# Fitting a minibinder to a PadR family regulator

A tryptophan, flanked by tyrosines, stands out at this site on the DNA-binding PadR family transcriptional regulator from Orenia marismortui. All structures and effects on binding here are computed, so they are plausible estimates rather than measurements.

Target sequence: MILISLKHGILGLLSYNDMTGYDLSKYFDQSLQFFWNAQKSQIYRDLGNLEEKEFVESNIVHQKGKPDKKVYSITKNGEEELVNWINQYSFEDSMKIRDSFLMRIFFSAKGNNQNLKIALQEYIQQHQIYLDNLDNIKKKYIKEDYLEDSNDYIYWAMSIKKGYYNFKANIEWANDILEMLDDL

Starting binder: GDDFDDIFEFIRDLIADIDDGGGGNKKFKLMLLILMLVMMDTMLQQFLERAEEDADDDDDDDDAEAKRAAVRKKFQQLMKKVKELLEKNS

Computed backbone of the complex, before any changes:
Amino acid sequence: MILISLKHGILGLLSYNDMTGYDLSKYFDQSLQFFWNAQKSQIYRDLGNLEEKEFVESNIVHQKGKPDKKVYSITKNGEEELVNWINQYSFEDSMKIRDSFLMRIFFSAKGNNQNLKIALQEYIQQHQIYLDNLDNIKKKYIKEDYLEDSNDYIYWAMSIKKGYYNFKANIEWANDILEMLDDL
Amino acid sequence: GDDFDDIFEFIRDLIADIDDGGGGNKKFKLMLLILMLVMMDTMLQQFLERAEEDADDDDDDDDAEAKRAAVRKKFQQLMKKVKELLEKNS
């Protein structure tokens, strides 16, 4: 599965900080690749395309005792492209296409009830850990003086709130299903 | 290697850098940390998809399920370690 918006993901990161293609590749490999499914070659290809369109620019920085590094920066045109992409909100982007777990449950009259209970218990445990992590980051960072001079924290809090409602709803659903299974 | 150990070390280093108040990169690092934690279920899904790709379709159908179970367990352990780090590091 390929994320269509990798180019805008690159622009988004560069809107926070200038960085090398190595830095971008590193951040995607170590943190972001798992939801922006991107390979290193695609990142460099997209950087080339973005530079050709004048959405980013590069500058060679000479380092004493080290190889030169190529630092990418978002341009004014790139910022306008990012803003244009952001403002094209579409609720279809939030639609789930596949839920294999739900499909297994749909056919589970043919299945092993005890195996389903075990899976639901694991599902609950996993989502509870996600909630705890969101609660911890919210308590630690969202109410602090980190909100110095930017509205970013408000929009990050909106994203955390969506995660919270999503994981909470999943736990509630799974507990209801476990109760239904217990009544069989 | 173990990608989960690398991810944990990356998260630990982000948190340490954020808490030290280390200059102009703090806002970027906090943005990155929040984005990762909000998208943890997507992260697990990508790991599971990779486990399926690593199990050859022709040879090891039963191995695919075993690999997926191992991935789920390791990812849960990773998330528990992150939880402990966030709770301890106030």

The binder has three helices, and its largely hydrophobic helix 2 lies against that tryptophan, target Trp156. Each design mutates the incumbent, the best binder so far. Residues belong to the binder unless marked as the target's.

## Helix 2 and its flanks

Problem: What follows from Leu33 to Val, Met36 to Tyr and Glu87 to Ile?

Solution: A predicted loss, so the start remains the incumbent. On helix 2, the shorter Val33 nearly loses target Ile137, while Tyr36 adds hydrogen bonds to the backbone of target Gln30 and Ser31. Position 87 stays peripheral. The new bonds apparently fall short, but no mutation can be singled out.

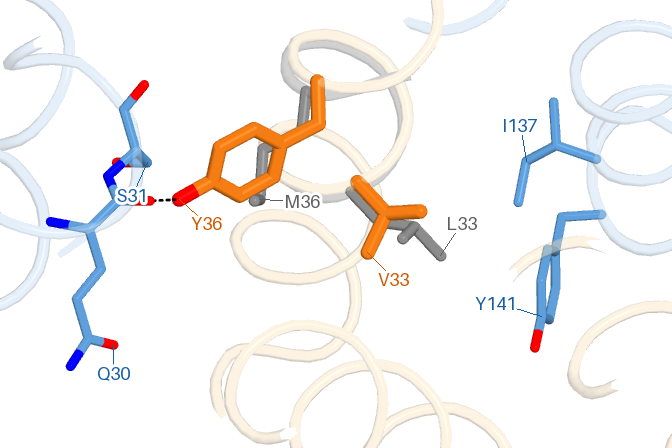
Met36 to Tyr and Leu33 to Val near target Gln30, Ser31 and Ile137, with old side chains gray, new ones orange and target residues blue. Each close-up shows one of several predicted models, with close polar atoms joined by dashes; the text counts only contacts that most of the models share.

Problem: How do Phe28 to Leu, Leu37 to Asn and Lys80 to Phe fare?

Solution: They are predicted to be neutral and are not kept. Leu28 retains target Tyr16 and Tyr27 but loses the ring's reach to target Leu13 and Met19. Polar Asn37 still meets target Ile137, and Phe80, on helix 3, only grazes target Ile129.

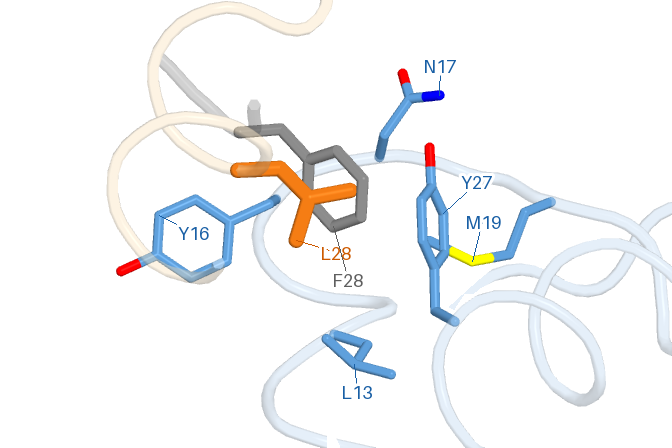
Phe28 to Leu among target Leu13, Tyr16, Met19 and Tyr27.

Problem: What does Met40 to Gln do alone?

Solution: It comes out ahead in the prediction and becomes the incumbent. Like methionine, Gln40 rests against target Tyr130, but its amide also hydrogen-bonds to that residue's backbone and to target Asn133. Satisfying these polar groups with a side chain of similar length probably explains the gain.

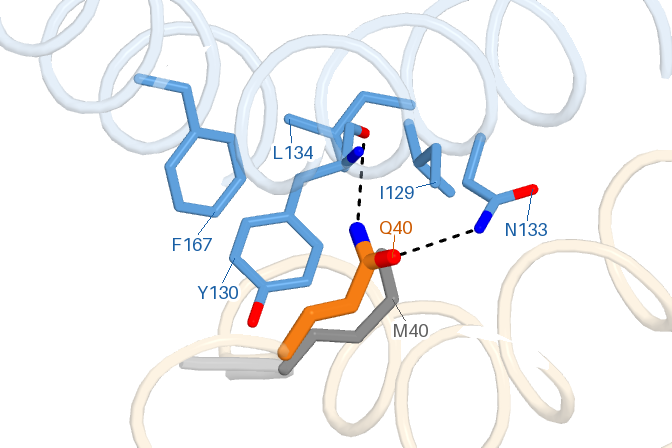
Met40 to Gln beside target Tyr130 and Asn133.

## Helix 1 and the aromatic patches

Problem: Does Ile7 to His, on helix 1, matter?

Solution: The prediction is essentially unchanged, and Ile7 stays. Histidine trades a hydrophobic contact with target Phe34 for contact with target Gln30, apparently an even exchange.

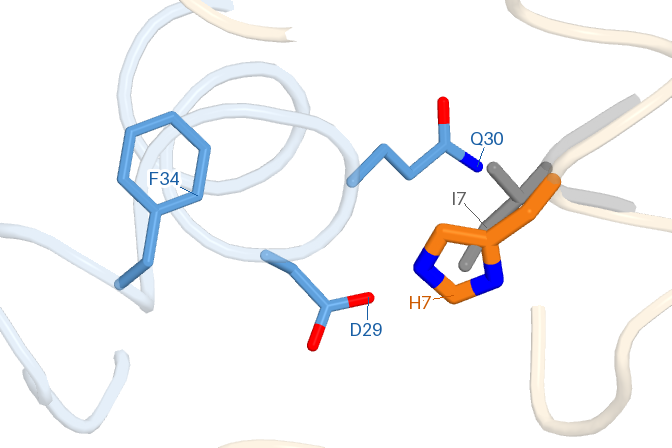
Ile7 to His near target Gln30 and Phe34.

Problem: What about Phe10 to Trp, Phe75 to Leu and Lys83 to Glu?

Solution: The design is a poorer predicted binder and is dropped. Trp10 loses target Ser31, and Leu75 no longer holds target Tyr130. Glu83 replaces a salt bridge to target Asp132 with neighboring negative charges, a plausible cost that is not tested separately.

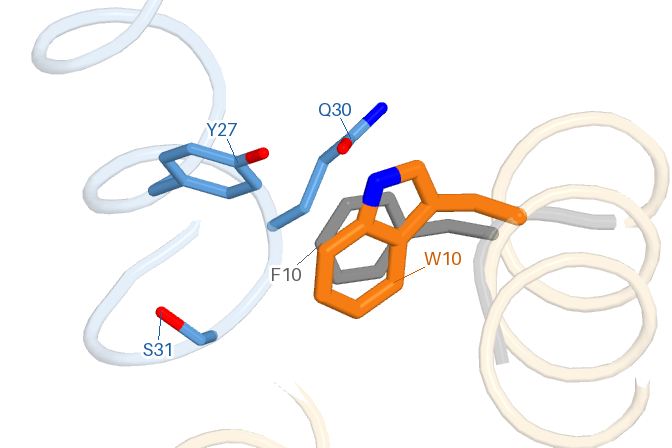
Phe10 to Trp beside target Tyr27, Gln30 and Ser31.

Problem: Where do Ile34 to Val, Gln46 to Tyr and Ser90 to Gln lead?

Solution: To a predicted tie, so the incumbent stands. Val34 loses target Ile137 but keeps target Trp156 and Ile160. Tyr46 hydrogen-bonds to target Gln33 instead of the backbone of target Phe34, and terminal Gln90 remains marginal.

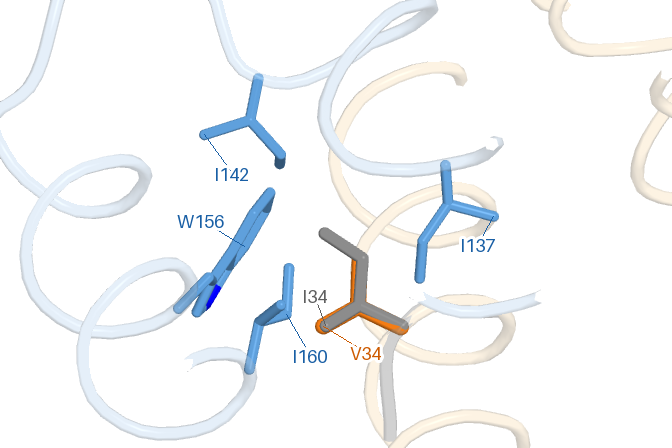
Ile34 to Val among target Ile137, Trp156 and Ile160.

Problem: What is the effect of Ile34 to Trp, Val38 to Tyr and Asn89 to Gln?

Solution: The modelled interface deteriorates sharply, and the design is discarded. Trp34 adds target Ile142 and Ala157, Tyr38 exchanges target Ile160 for target Gly163, and position 89 loses its backbone hydrogen bond to target Lys140. The large rings may crowd a surface that suits smaller branched side chains.

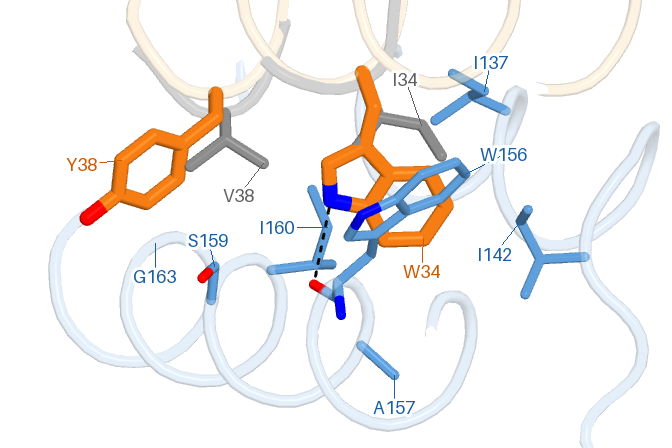
Ile34 to Trp and Val38 to Tyr near target Ile142, Trp156, Ile160 and Gly163.

## Along the target helix bearing Tyr130

Problem: How does a design with Leu32 to Ala, Gln40 to Leu and Met79 to Gly compare?

Solution: It falls far behind in the prediction and is set aside. Ala32 no longer reaches target Tyr27 or target Leu32, and Leu40 keeps target Tyr130 but cannot form the amide's hydrogen bonds. Gly79 retains its backbone bond to target Asn133, though glycine may loosen helix 3. Each could contribute.

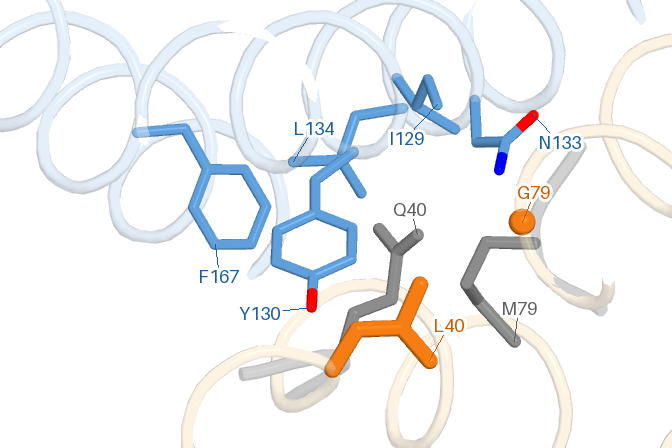
Gln40 to Leu and Met79 to Gly near target Tyr130 and Asn133.

Problem: What does Asp41 to Ser, on helix 2, change?

Solution: Little in predicted binding, so Asp41 remains. Aspartate lies against target Tyr130 and Phe167, which serine only brushes, suggesting that this packing adds little net benefit.

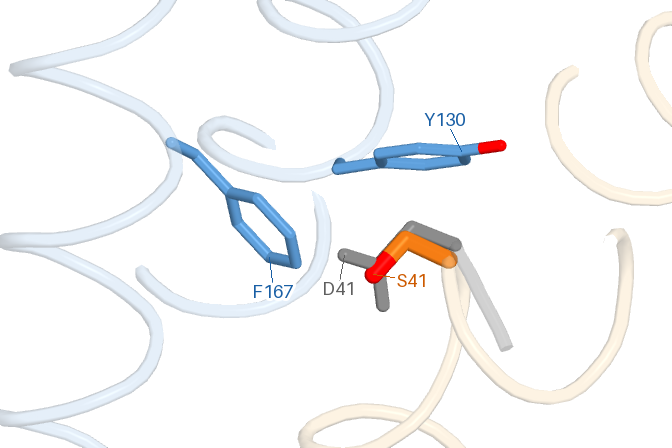
Asp41 to Ser beside target Tyr130 and Phe167.

Problem: And Leu37 to Asp, one helical turn away?

Solution: This mutation is predicted to be strongly deleterious, and Leu37 stays. Aspartate still touches target Ile137, but elsewhere the binder loses polar links to target Glu122 and Gln126. Since the similarly sized Asn37 is tolerated in an earlier combination, the likely cost is a charge buried against a hydrophobic surface.

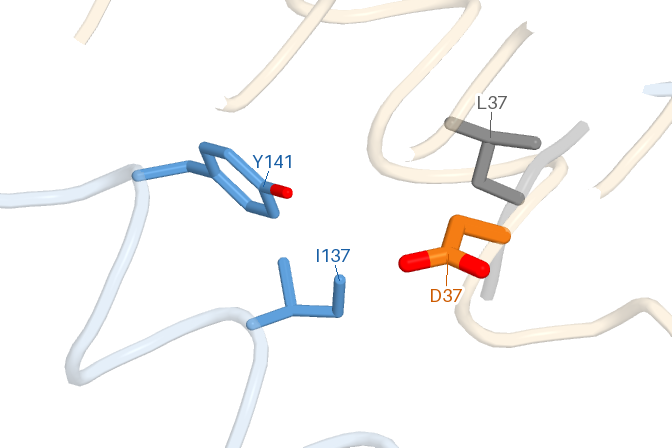
Leu37 to Asp near target Ile137 and Tyr141, with the old binder overlaid on the new pose.

Problem: What comes of Gln76 to Tyr, Met79 to Lys and Leu86 to Tyr, all on helix 3?

Solution: A large predicted loss, and none is kept. Tyr76 gives up a hydrogen bond to target Gln126, Lys79 forms one, and Tyr86 keeps leucine's partners. Gln40 also loses its hydrogen bonds to target Tyr130 and Asn133, so some of the damage may be indirect.

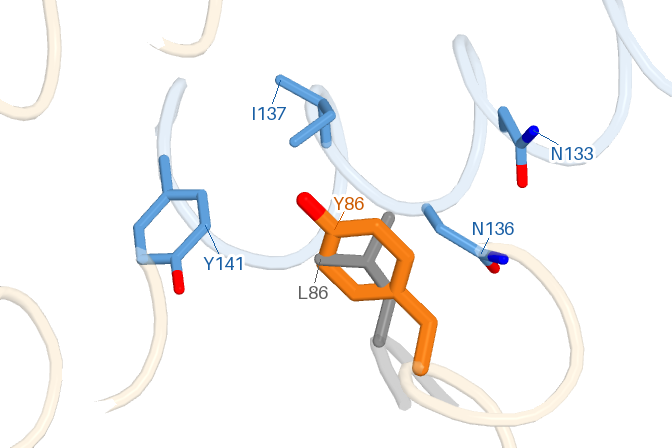
Leu86 to Tyr beside target Asn136 and Ile137.

Problem: How do Asp19 to Thr, Leu37 to Val and Lys83 to Leu perform?

Solution: They come out behind in the prediction, leaving the incumbent in place. Val37 adds target Asn133 and Leu134. However, Thr19 on helix 1 loses a salt bridge to target Lys140 and a hydrogen bond to target Tyr141, and Leu83 has no charge to offer target Asp132. The lost polar pairs probably outweigh the extra packing.

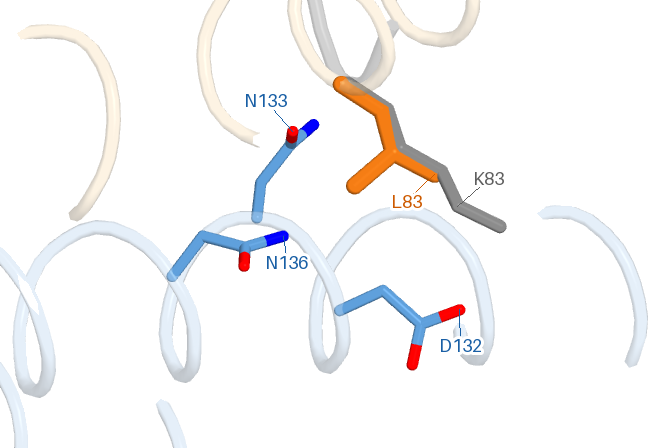
Lys83 to Leu beside target Asp132 and Asn133.

Problem: What happens with Lys26 to Arg, Lys29 to Ile and Phe75 to His?

Solution: The modelled interface improves, and all three mutations join the incumbent. His75 preserves ring packing against target Tyr130 and adds a hydrogen bond to it. On helix 2, Arg26 only skims target Tyr141 and Tyr146, and Ile29 has no lasting target contact. His75 offers the most direct explanation, but its effect is not isolated.

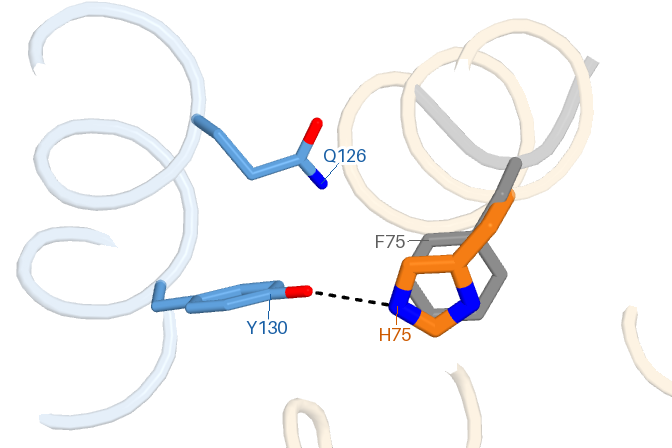
Phe75 to His near target Gln126 and Tyr130.

## The patches around target Tyr27 and Gln126

Problem: What results from Leu32 to Met, Leu33 to Pro and Val82 to Met?

Solution: A much poorer predicted binder, which is dropped. Met82 settles against target Asn133, but Met32 loses target Tyr27, Ser31 and Leu32. The binder shifts, and position 33 moves from target Tyr141 to target Tyr27. Proline lacks the backbone hydrogen that a helix needs and may distort helix 2.

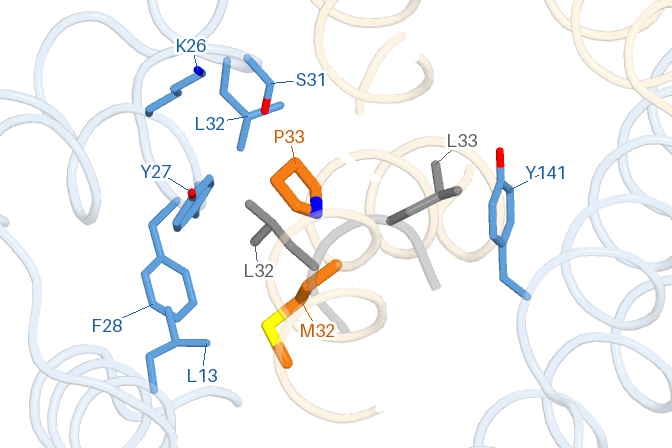
Leu32 to Met and Leu33 to Pro near target Leu13, Tyr27, Leu32 and Tyr141.

Problem: How does the incumbent respond to Phe10 to Tyr, Leu35 to Ser and Met43 to Val?

Solution: With a large predicted loss, so none carries forward. Tyr10 gains a hydrogen bond to target Ser31 but leaves target Tyr27, and Val43 moves from target Phe34 to target Phe35. Small, polar Ser35 gives up packing against target Leu32 and Phe35, possibly leaving a hydrophobic gap.

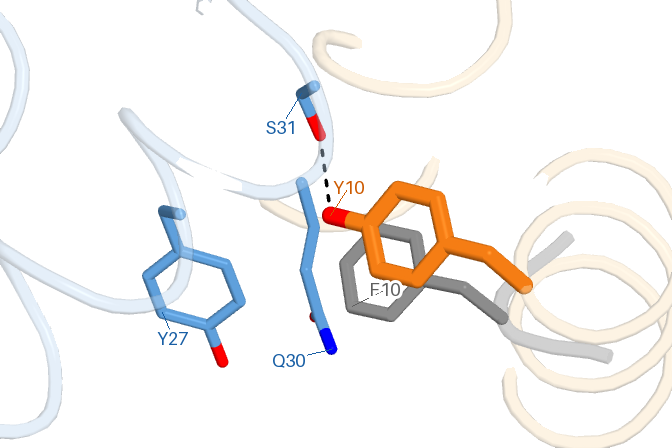
Phe10 to Tyr beside target Tyr27, Gln30 and Ser31.

Problem: What does Gln76 to Phe do by itself?

Solution: It is predicted to be neutral, and Gln76 stays. The ring keeps target Gln126 and Ile129 and adds target Gln125, perhaps offsetting the lost hydrogen bond to target Gln126.

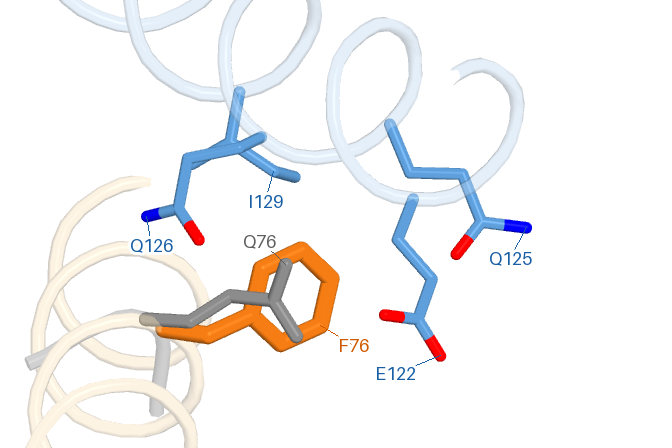
Gln76 to Phe near target Gln125, Gln126 and Ile129.

## The whole interface

The best design carries Lys26 to Arg, Lys29 to Ile, Met40 to Gln and Phe75 to His. It is a far better predicted binder than the start, with a confidently modelled interface.

Final binder: GDDFDDIFEFIRDLIADIDDGGGGNRKFILMLLILMLVMQDTMLQQFLERAEEDADDDDDDDDAEAKRAAVRKKHQQLMKKVKELLEKNS

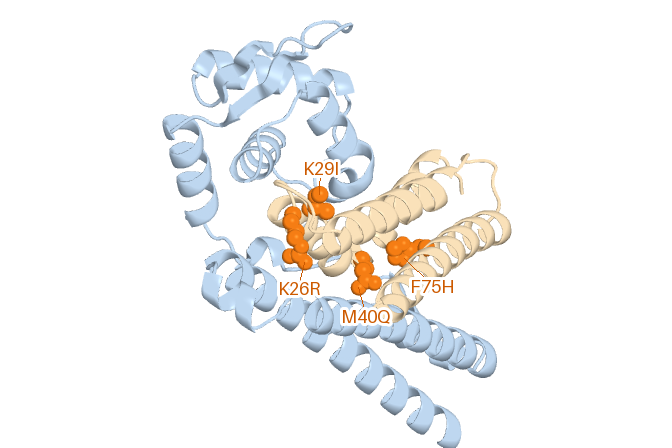
The final complex, with the target pale blue, the binder pale orange and side chains that differ from the start as orange spheres.

The predictions favor a hydrophobic helix 2: leucines at 32 and 35 against target Tyr27, Leu32 and Phe35, compact branched residues at 34 and 38 near target Trp156 and Ile160, and an uncharged residue at 37. Around target Tyr130 they favor side chains that both pack and hydrogen-bond, clearly Gln40 and possibly His75. Positions 7, 41 and 76 tolerate the single mutations tried.

The clearest thing to avoid is aspartate at 37. On the less certain evidence of combined mutations, the predictions also disfavor large rings at 34 and 38, small residues at 32 and 35, proline or glycine within the helices, and breaking the salt bridges from Asp19 to target Lys140 and from Lys83 to target Asp132.